Researcher: The binder covers a patch of strands and loops on a DUF2808 domain-containing protein from Cyanobacteriota, a surface that mixes aromatic and charged side chains.

The target sequence is: MKKFLLNGLAALAMTSTLAVAAVPAAQATFTAATVSEAGILRGGQDHYFEVSVEGDSLQRVRVQCITFHELDGLEIFVGDKAVEPSVNYGFEEFTLTFAEPVPTDETIRIVMKNSRVRGTINAGIDVPYRVYGTYPNLGAEVPLGTAVIRTPGGGSR

The starting design, an 83-residue minibinder, is: QNLPGYDIEEILRRQRSLKSIFERRMAEKSTKKAKLSAKVELVERDGFLYFFVQLLKNGKAVGFFKSYADEDVDVDEILASVN

Predicted complex (target, then binder):
């Protein structure tokens, strides 16, 4: 079961109280990392997007794509440096865990090598990658946005 | 629960065969610097069965492929994209 506890937490209203002991004021003012750029490389064979890290350092990134059929590897950059986070692949997602949390004001670039969608190669379709992040101090995933990438139409695969 | 339209025993045989094919072919493709292997899982999603194949290099997943469990898999084509 996936949990988005940050999205279900109480509003900013200060009225009460207290009985909602789990309302963190920091959550209410927290600025999350966001997807900031998305595109293609190598004529559409590779898909990429970037995450601008804000608020606090970012320890994990989960990328979900339910239309995804094949992925031949990942290249991950923090700023200009290639990094090798741990990768766990699931049926509709992959998760990157960074050995050191990525500092605020850095940009993570995620390059998905030979990303393919089953059944309609070269159809010019939109591929959404839903992106979630985990901060060391929050313990719950935060949605970071969706990178939408248009595959090339005709002849490119 | 049983899935309509599937012969589960046949699907399991196809899974074992695919595991054996990948085991042999990844061993043939491995080098001293890069041990290649594959993990083949059977996954049900929304009433369909799939093989979910993860490709590993030195024990770390470096890619994946998924196909319907009742379709033929072109292992040579998949392996040509490794490296």
């Amino acid at each position: 079961m996936k949990k988005f506890l940050l999205n279900g937490l109480a509003a900013l209203a200060m009225t009460s109280t207290l009985a909602v002991a789990a309302v963190p004021a920091a959550q209410a003012t927290f600025t999350a990392a966001t997807v900031s750029e998305a595109g293609i490389l190598r004529g559409g064979q590779d898909h990429y997007f970037e995450v601008s890290v804000e608020g606090d350092s970012l320890q994990r990134v989960r990328v979900q794509c339910i239309t995804f059929h094949e992925l031949d590897g990942l290249e991950i950059f923090v700023g200009d440096k290639a990094v090798e986070p741990s990768v766990n692949y699931g049926f509709e997602e992959f998760t990157l865990t960074f050995a050191e949390p990525v500092p605020t004001d850095e940009t993570i670039r995620i390059v998905m090598k030979n990303s393919r969608v089953r059944g309609t190669i070269n159809a010019g379709i939109d591929v959404p990658y839903r992106v979630y992040g985990t901060y060391p101090n929050l313990g719950a995933e935060v949605p970071l946005g969706t990178a939408v990438i248009r595959t090339p139409g005709g002849g490119s695969r | 629960q049983n899935l309509p339209g599937y012969d589960i025993e046949e699907i399991l045989r196809r899974q074992r065969s695919l595991k054996s094919i990948f085991e042999r072919r990844m061993a043939e493709k491995s080098t001293k610097k890069a041990k290649l292997s594959a993990k083949v899982e059977l996954v049900e999603r929304d009433g369909f069965l799939y093989f979910f194949v993860q490709l590993l290099k030195n024990g770390k997943a470096v890619g994946f492929f998924k196909s319907y469990a009742d379709e033929d898999v072109d292992v040579d084509e998949i392996l040509a994209s490794v490296n």

How do they meet?

Modeller: Every structure and binding effect here is inferred by computation, and none is measured. The binder's third strand pairs with the target's backbone around H69, L71 and G73. Side chains from the binder's sheet cover the target's F68, Y89 and F91, while the acidic target residues E70, D72 and E92 offer polar partners.

Researcher: Start with F64V. Binder F64, on the third strand, lies against the target's F68, E70, L71 and Y89, with a backbone hydrogen bond to L71.

Modeller: This mutant is predicted to bind more tightly and becomes the parent, the best design so far, on which mutations are made. Valine keeps the backbone bond and still touches target L71 and Y89. Nearby contacts rearrange, with binder Y50 reaching target F68. Valine's preference for strands may help, as may its smaller size.

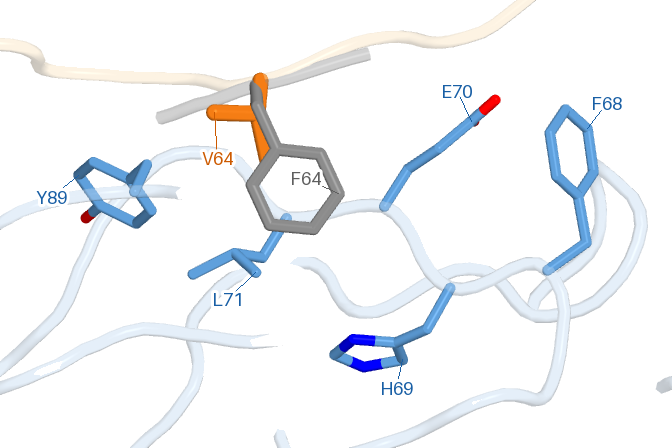
F64V is shown with the old side chain in gray, the new one in orange, and target F68, H69, E70, L71 and Y89 in blue. Each close-up shows one of several predicted models, with close polar atoms joined by dashes; the description keeps to bonds found in a majority of the models.

Researcher: In this parent, neighboring F65 rests against target R116. What does F65E do?

Modeller: It is predicted to weaken binding greatly, so F65 stays. No reliable bound arrangement emerges. Possibly the ring is missed, or a negative charge is unwelcome near the target's E70 and D72.

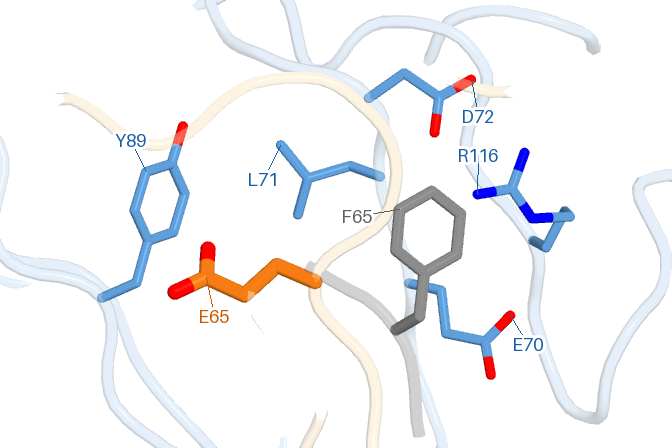
F65E is overlaid on the parent's pose near target E70, D72 and R116.

Researcher: On the binder's first strand, R45 lies against target F91 and forms a salt bridge with E92. How does R45N fare?

Modeller: By the model, it is far less likely to bind, and its position on the target is uncertain. Asparagine is short and neutral, so it probably replaces neither arginine's reach across the ring nor its charge pairing. R45 is kept.

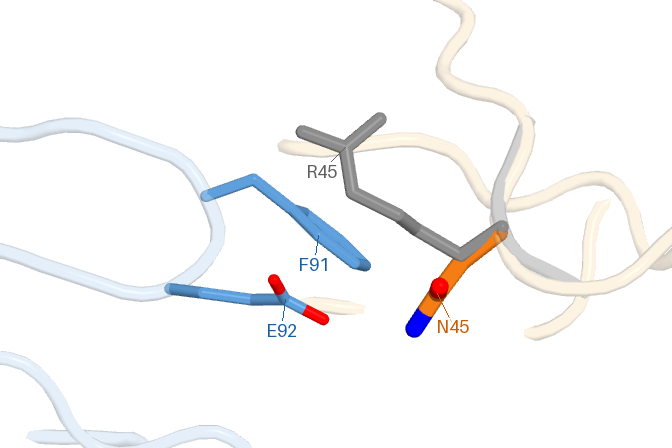
R45N is overlaid on the parent's pose beside target F91 and E92.

Researcher: What about K66F? This third-strand lysine touches the target's F68, E70 and F91, and hydrogen bonds to the backbone of H69 and F91.

Modeller: Much weaker binding is predicted, with no dependable pose, and the parent stands. A phenyl ring cannot donate hydrogen bonds as lysine does, which may leave the target's backbone groups without a partner.

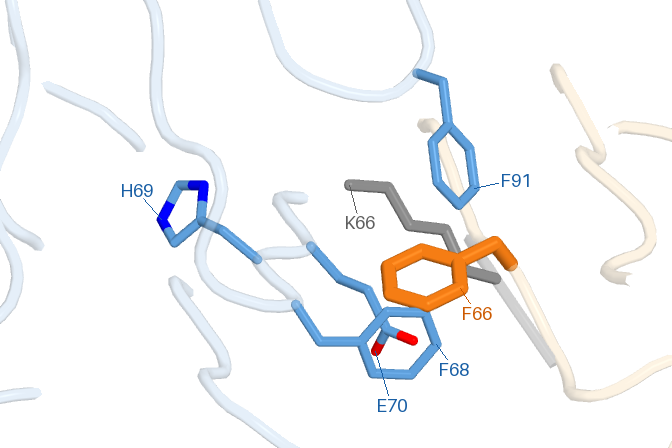
K66F is placed on the parent's pose among target F68, H69, E70 and F91.

Researcher: Binder V43, on the first strand, also contacts target F91. And V43L?

Modeller: That mutant is predicted to bind more weakly and is set aside. There is no trustworthy pose to explain why. Leucine is still hydrophobic, but it is longer and less suited to strands, so shape may matter here.

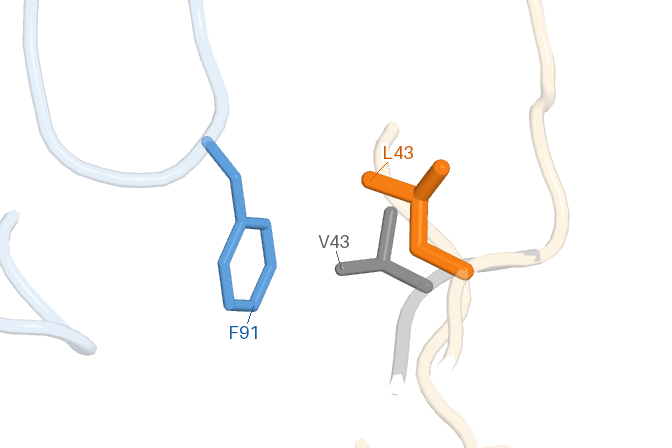
V43L is shown beside target F91.

Researcher: Q54I changes a second-strand glutamine that only grazes target Y89. What happens?

Modeller: The mutation is predicted to weaken binding sharply, and the binder cannot be placed with confidence. Such a faint original contact does not explain so large an effect. Q54 remains.

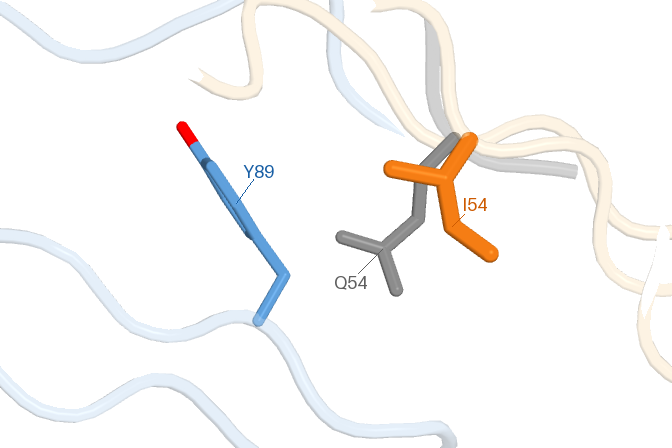
Q54I is overlaid on the parent's pose next to target Y89.

Researcher: Binder G63, on the third strand, hardly reaches the target's L71, D72 and G73. What comes of G63K?

Modeller: It is predicted to bind far more tightly, so G63K joins F64V in the parent. The lysine forms salt bridges with target E70 and D72. Binder F52 and Q54 also settle against target Y89, although binder V62 loses its backbone bond to target G73. The likely gain comes from offering a positive charge to an acidic patch where glycine has no side chain to offer.

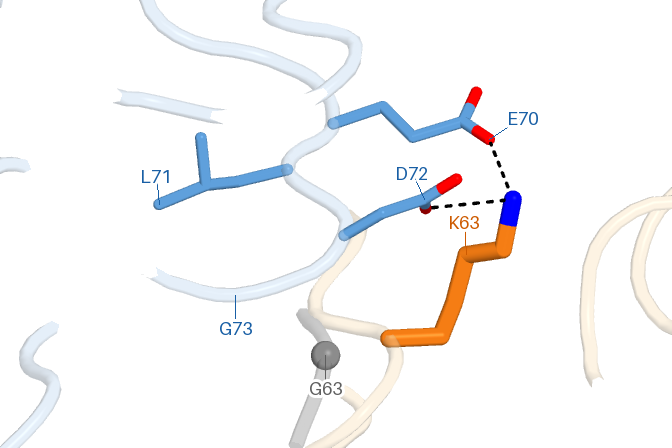
G63K is shown with target E70, L71, D72 and G73.

Researcher: On the same strand, A61 sits against target Y89. How does A61Y compare?

Modeller: The model makes it much less likely to bind, and alanine stays. Tyrosine touches target V87 as well as Y89, but binder Q54 comes away from Y89 and binder K63 no longer packs against target E70. The large ring may gain its contact by displacing its neighbors.

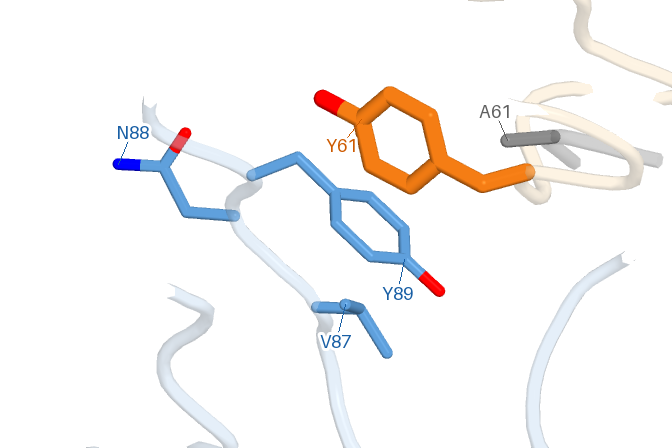
A61Y is shown near target V87, N88 and Y89.

Researcher: Further along that strand, Y68 has no consistent target contact in this parent. What about Y68M?

Modeller: Predicted binding is essentially unchanged, and the parent keeps tyrosine. Methionine finds no lasting partner either, which suggests that the position contributes little in this pose.

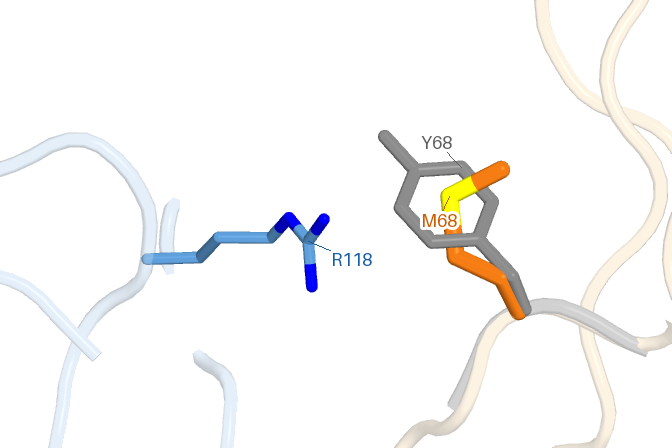
Y68M is shown with target R118.

Researcher: I78K is on the binder's second helix, where isoleucine just brushes target E70. What is the prediction?

Modeller: It is predicted to strengthen binding and is carried forward with F64V and G63K. The new lysine makes a salt bridge with target E70. That attraction seems to outweigh the nearby positive charge of target R116 and some lost packing by binder K63 and K66.

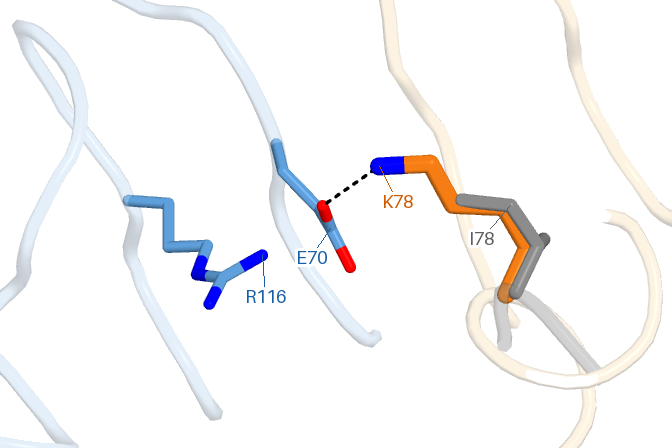
I78K is shown near target E70 and R116.

Researcher: Binder Y50, on the second strand, leans on target F91. Does Y50M change anything?

Modeller: The mutant is predicted to bind about as well as the parent, so Y50 is retained. Methionine also lies against target F91, suggesting that either side chain supplies enough nonpolar surface for this contact.

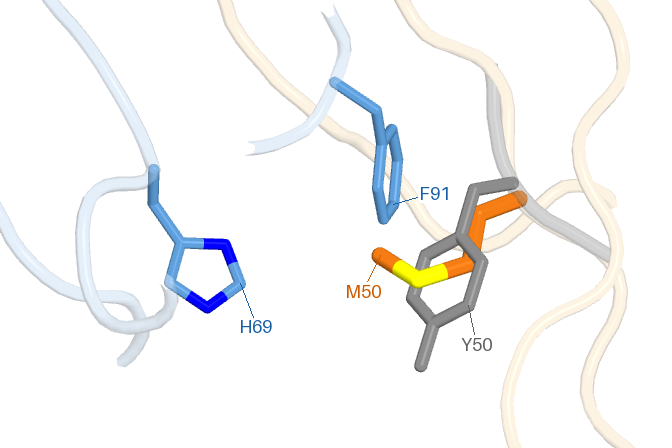
Y50M is shown beside target H69 and F91.

Researcher: How does K66F fare in the current parent? Here the lysine touches target H69 and F91 and hydrogen bonds to the backbone of F68, while its own backbone pairs with H69.

Modeller: Again it is predicted to bind far more weakly and is dropped. The ring fits against target F68, F91 and E92, but both hydrogen bonds disappear. Aromatic packing apparently does not make up for those polar links.

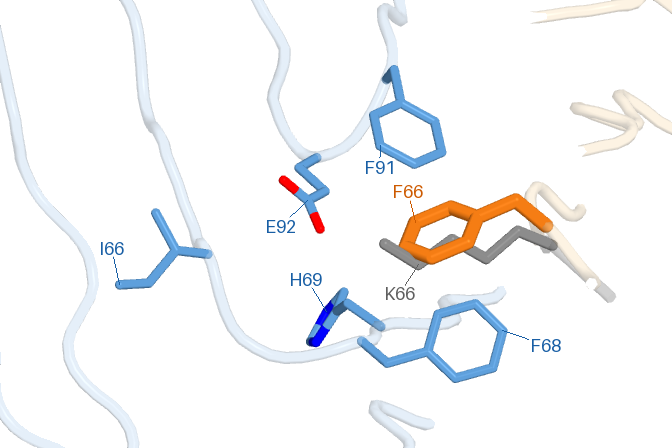
K66F is shown among target I66, F68, H69, F91 and E92.

Researcher: Binder K78 pairs with target E70 and sits close to target R116. What does K78L do?

Modeller: The prediction is weaker binding, so lysine stays. Leucine removes the like-charge encounter but also the salt bridge, and only skims target E70, much as isoleucine does. Both comparisons point to the value of a positive charge here.

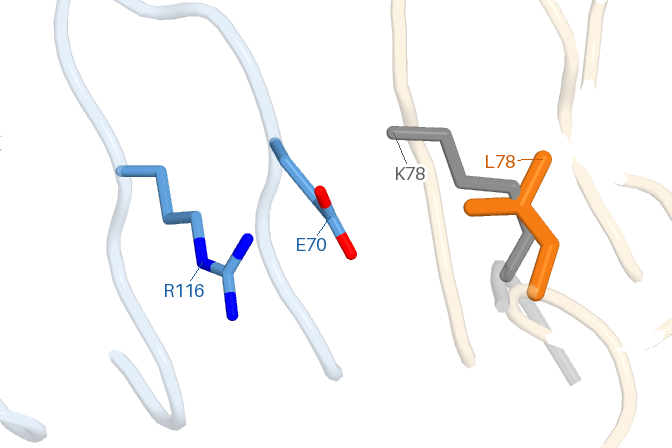
K78L is shown with target E70 and R116.

Researcher: And K66N? The parent's lysine still contacts target H69 and F91, with hydrogen bonds to the backbone of F68 and H69.

Modeller: This mutant is more likely to bind, by the model, and becomes the parent. The pose shifts, and asparagine hydrogen bonds to the backbone of target T67 while still touching F91. Binder Y50 gains contact with target T67 and F68, and binder Y68 with target F68. Taken with phenylalanine, this suggests that the position needs a hydrogen bond donor more than a charge, and that a shorter one lets neighbors approach.

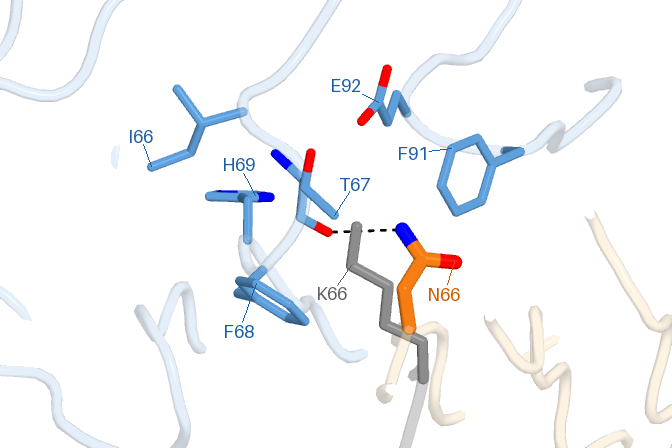
K66N is shown among target T67, F68, H69 and F91.

Researcher: In the shifted pose, binder R45 still meets target F91 and bridges to E92. What follows from R45D?

Modeller: It is predicted to weaken binding severely and is not kept. Aspartate touches target F91 but puts a negative charge beside E92. The pose moves, and binder Y50 and N66 lose target T67 while binder Y68 loses target F68. Charge repulsion plausibly adds to the cost of the missing salt bridge.

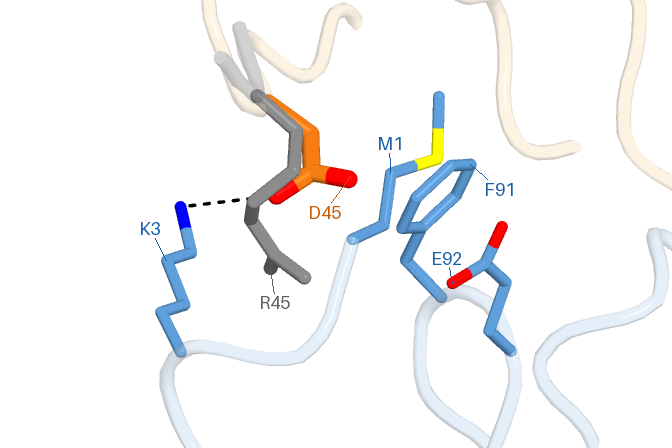
R45D is shown with target M1, K3, F91 and E92.

Researcher: What if that arginine, with the same contacts to target F91 and E92, is changed by R45A?

Modeller: The mutant is predicted to bind more weakly, so arginine remains. Alanine scarcely reaches target F91 and cannot pair with E92. Binder N66 also loses its bond to target T67, and binder E71 its salt bridge with target R118. All the replacements tried here lack arginine's length and positive charge, so both probably contribute.

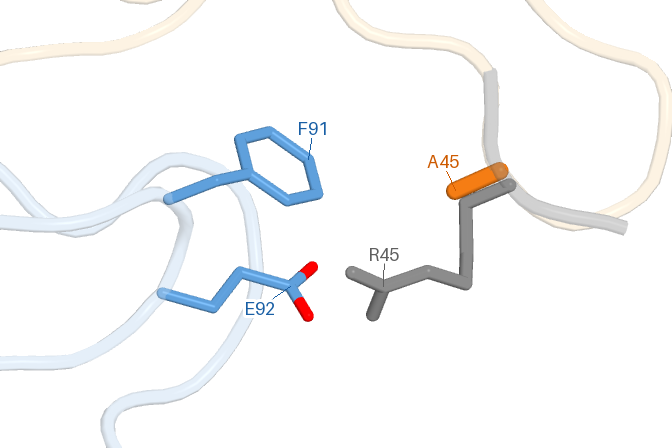
R45A is shown beside target F91 and E92.

Researcher: Which design is best overall?

Modeller: The one carrying G63K/F64V/K66N/I78K. It is predicted to bind far more tightly than the start, and its interface is modelled with confidence.

Its sequence is: QNLPGYDIEEILRRQRSLKSIFERRMAEKSTKKAKLSAKVELVERDGFLYFFVQLLKNGKAVKVFNSYADEDVDVDEKLASVN

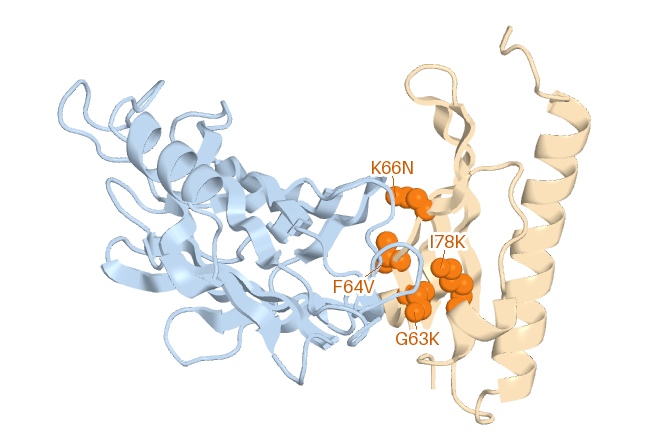
The final complex is shown with the target in pale blue, the binder in pale orange, and the side chains of G63K/F64V/K66N/I78K as orange spheres.

Researcher: So what does this target want from a binder?

Modeller: The predictions favor a strand that pairs with the target's backbone at L71, with valine preferred over phenylalanine at binder position 64. They also favor a sheet that covers the target's aromatic rings: binder V43, R45, Y50 and F52 around target F91, and binder F52, A61 and V64 against target Y89.

Around that packing, they favor long, positive side chains facing the target's acids: binder R45 for E92, K63 for E70 and D72, and K78 for E70. Binder position 66 does best with a side chain that can hydrogen bond to the target's loop backbone, asparagine more so than lysine. Methionine is tolerated at binder positions 50 and 68, though those comparisons precede the pose shift that gives both tyrosines new contacts.

On the binder, the predictions argue against bulky rings at 61 and 66, acids at 45 and 65, short neutral residues at 45, and aliphatic residues at 78. They also disfavor leucine at 43 and isoleucine at 54, for reasons the contacts leave open.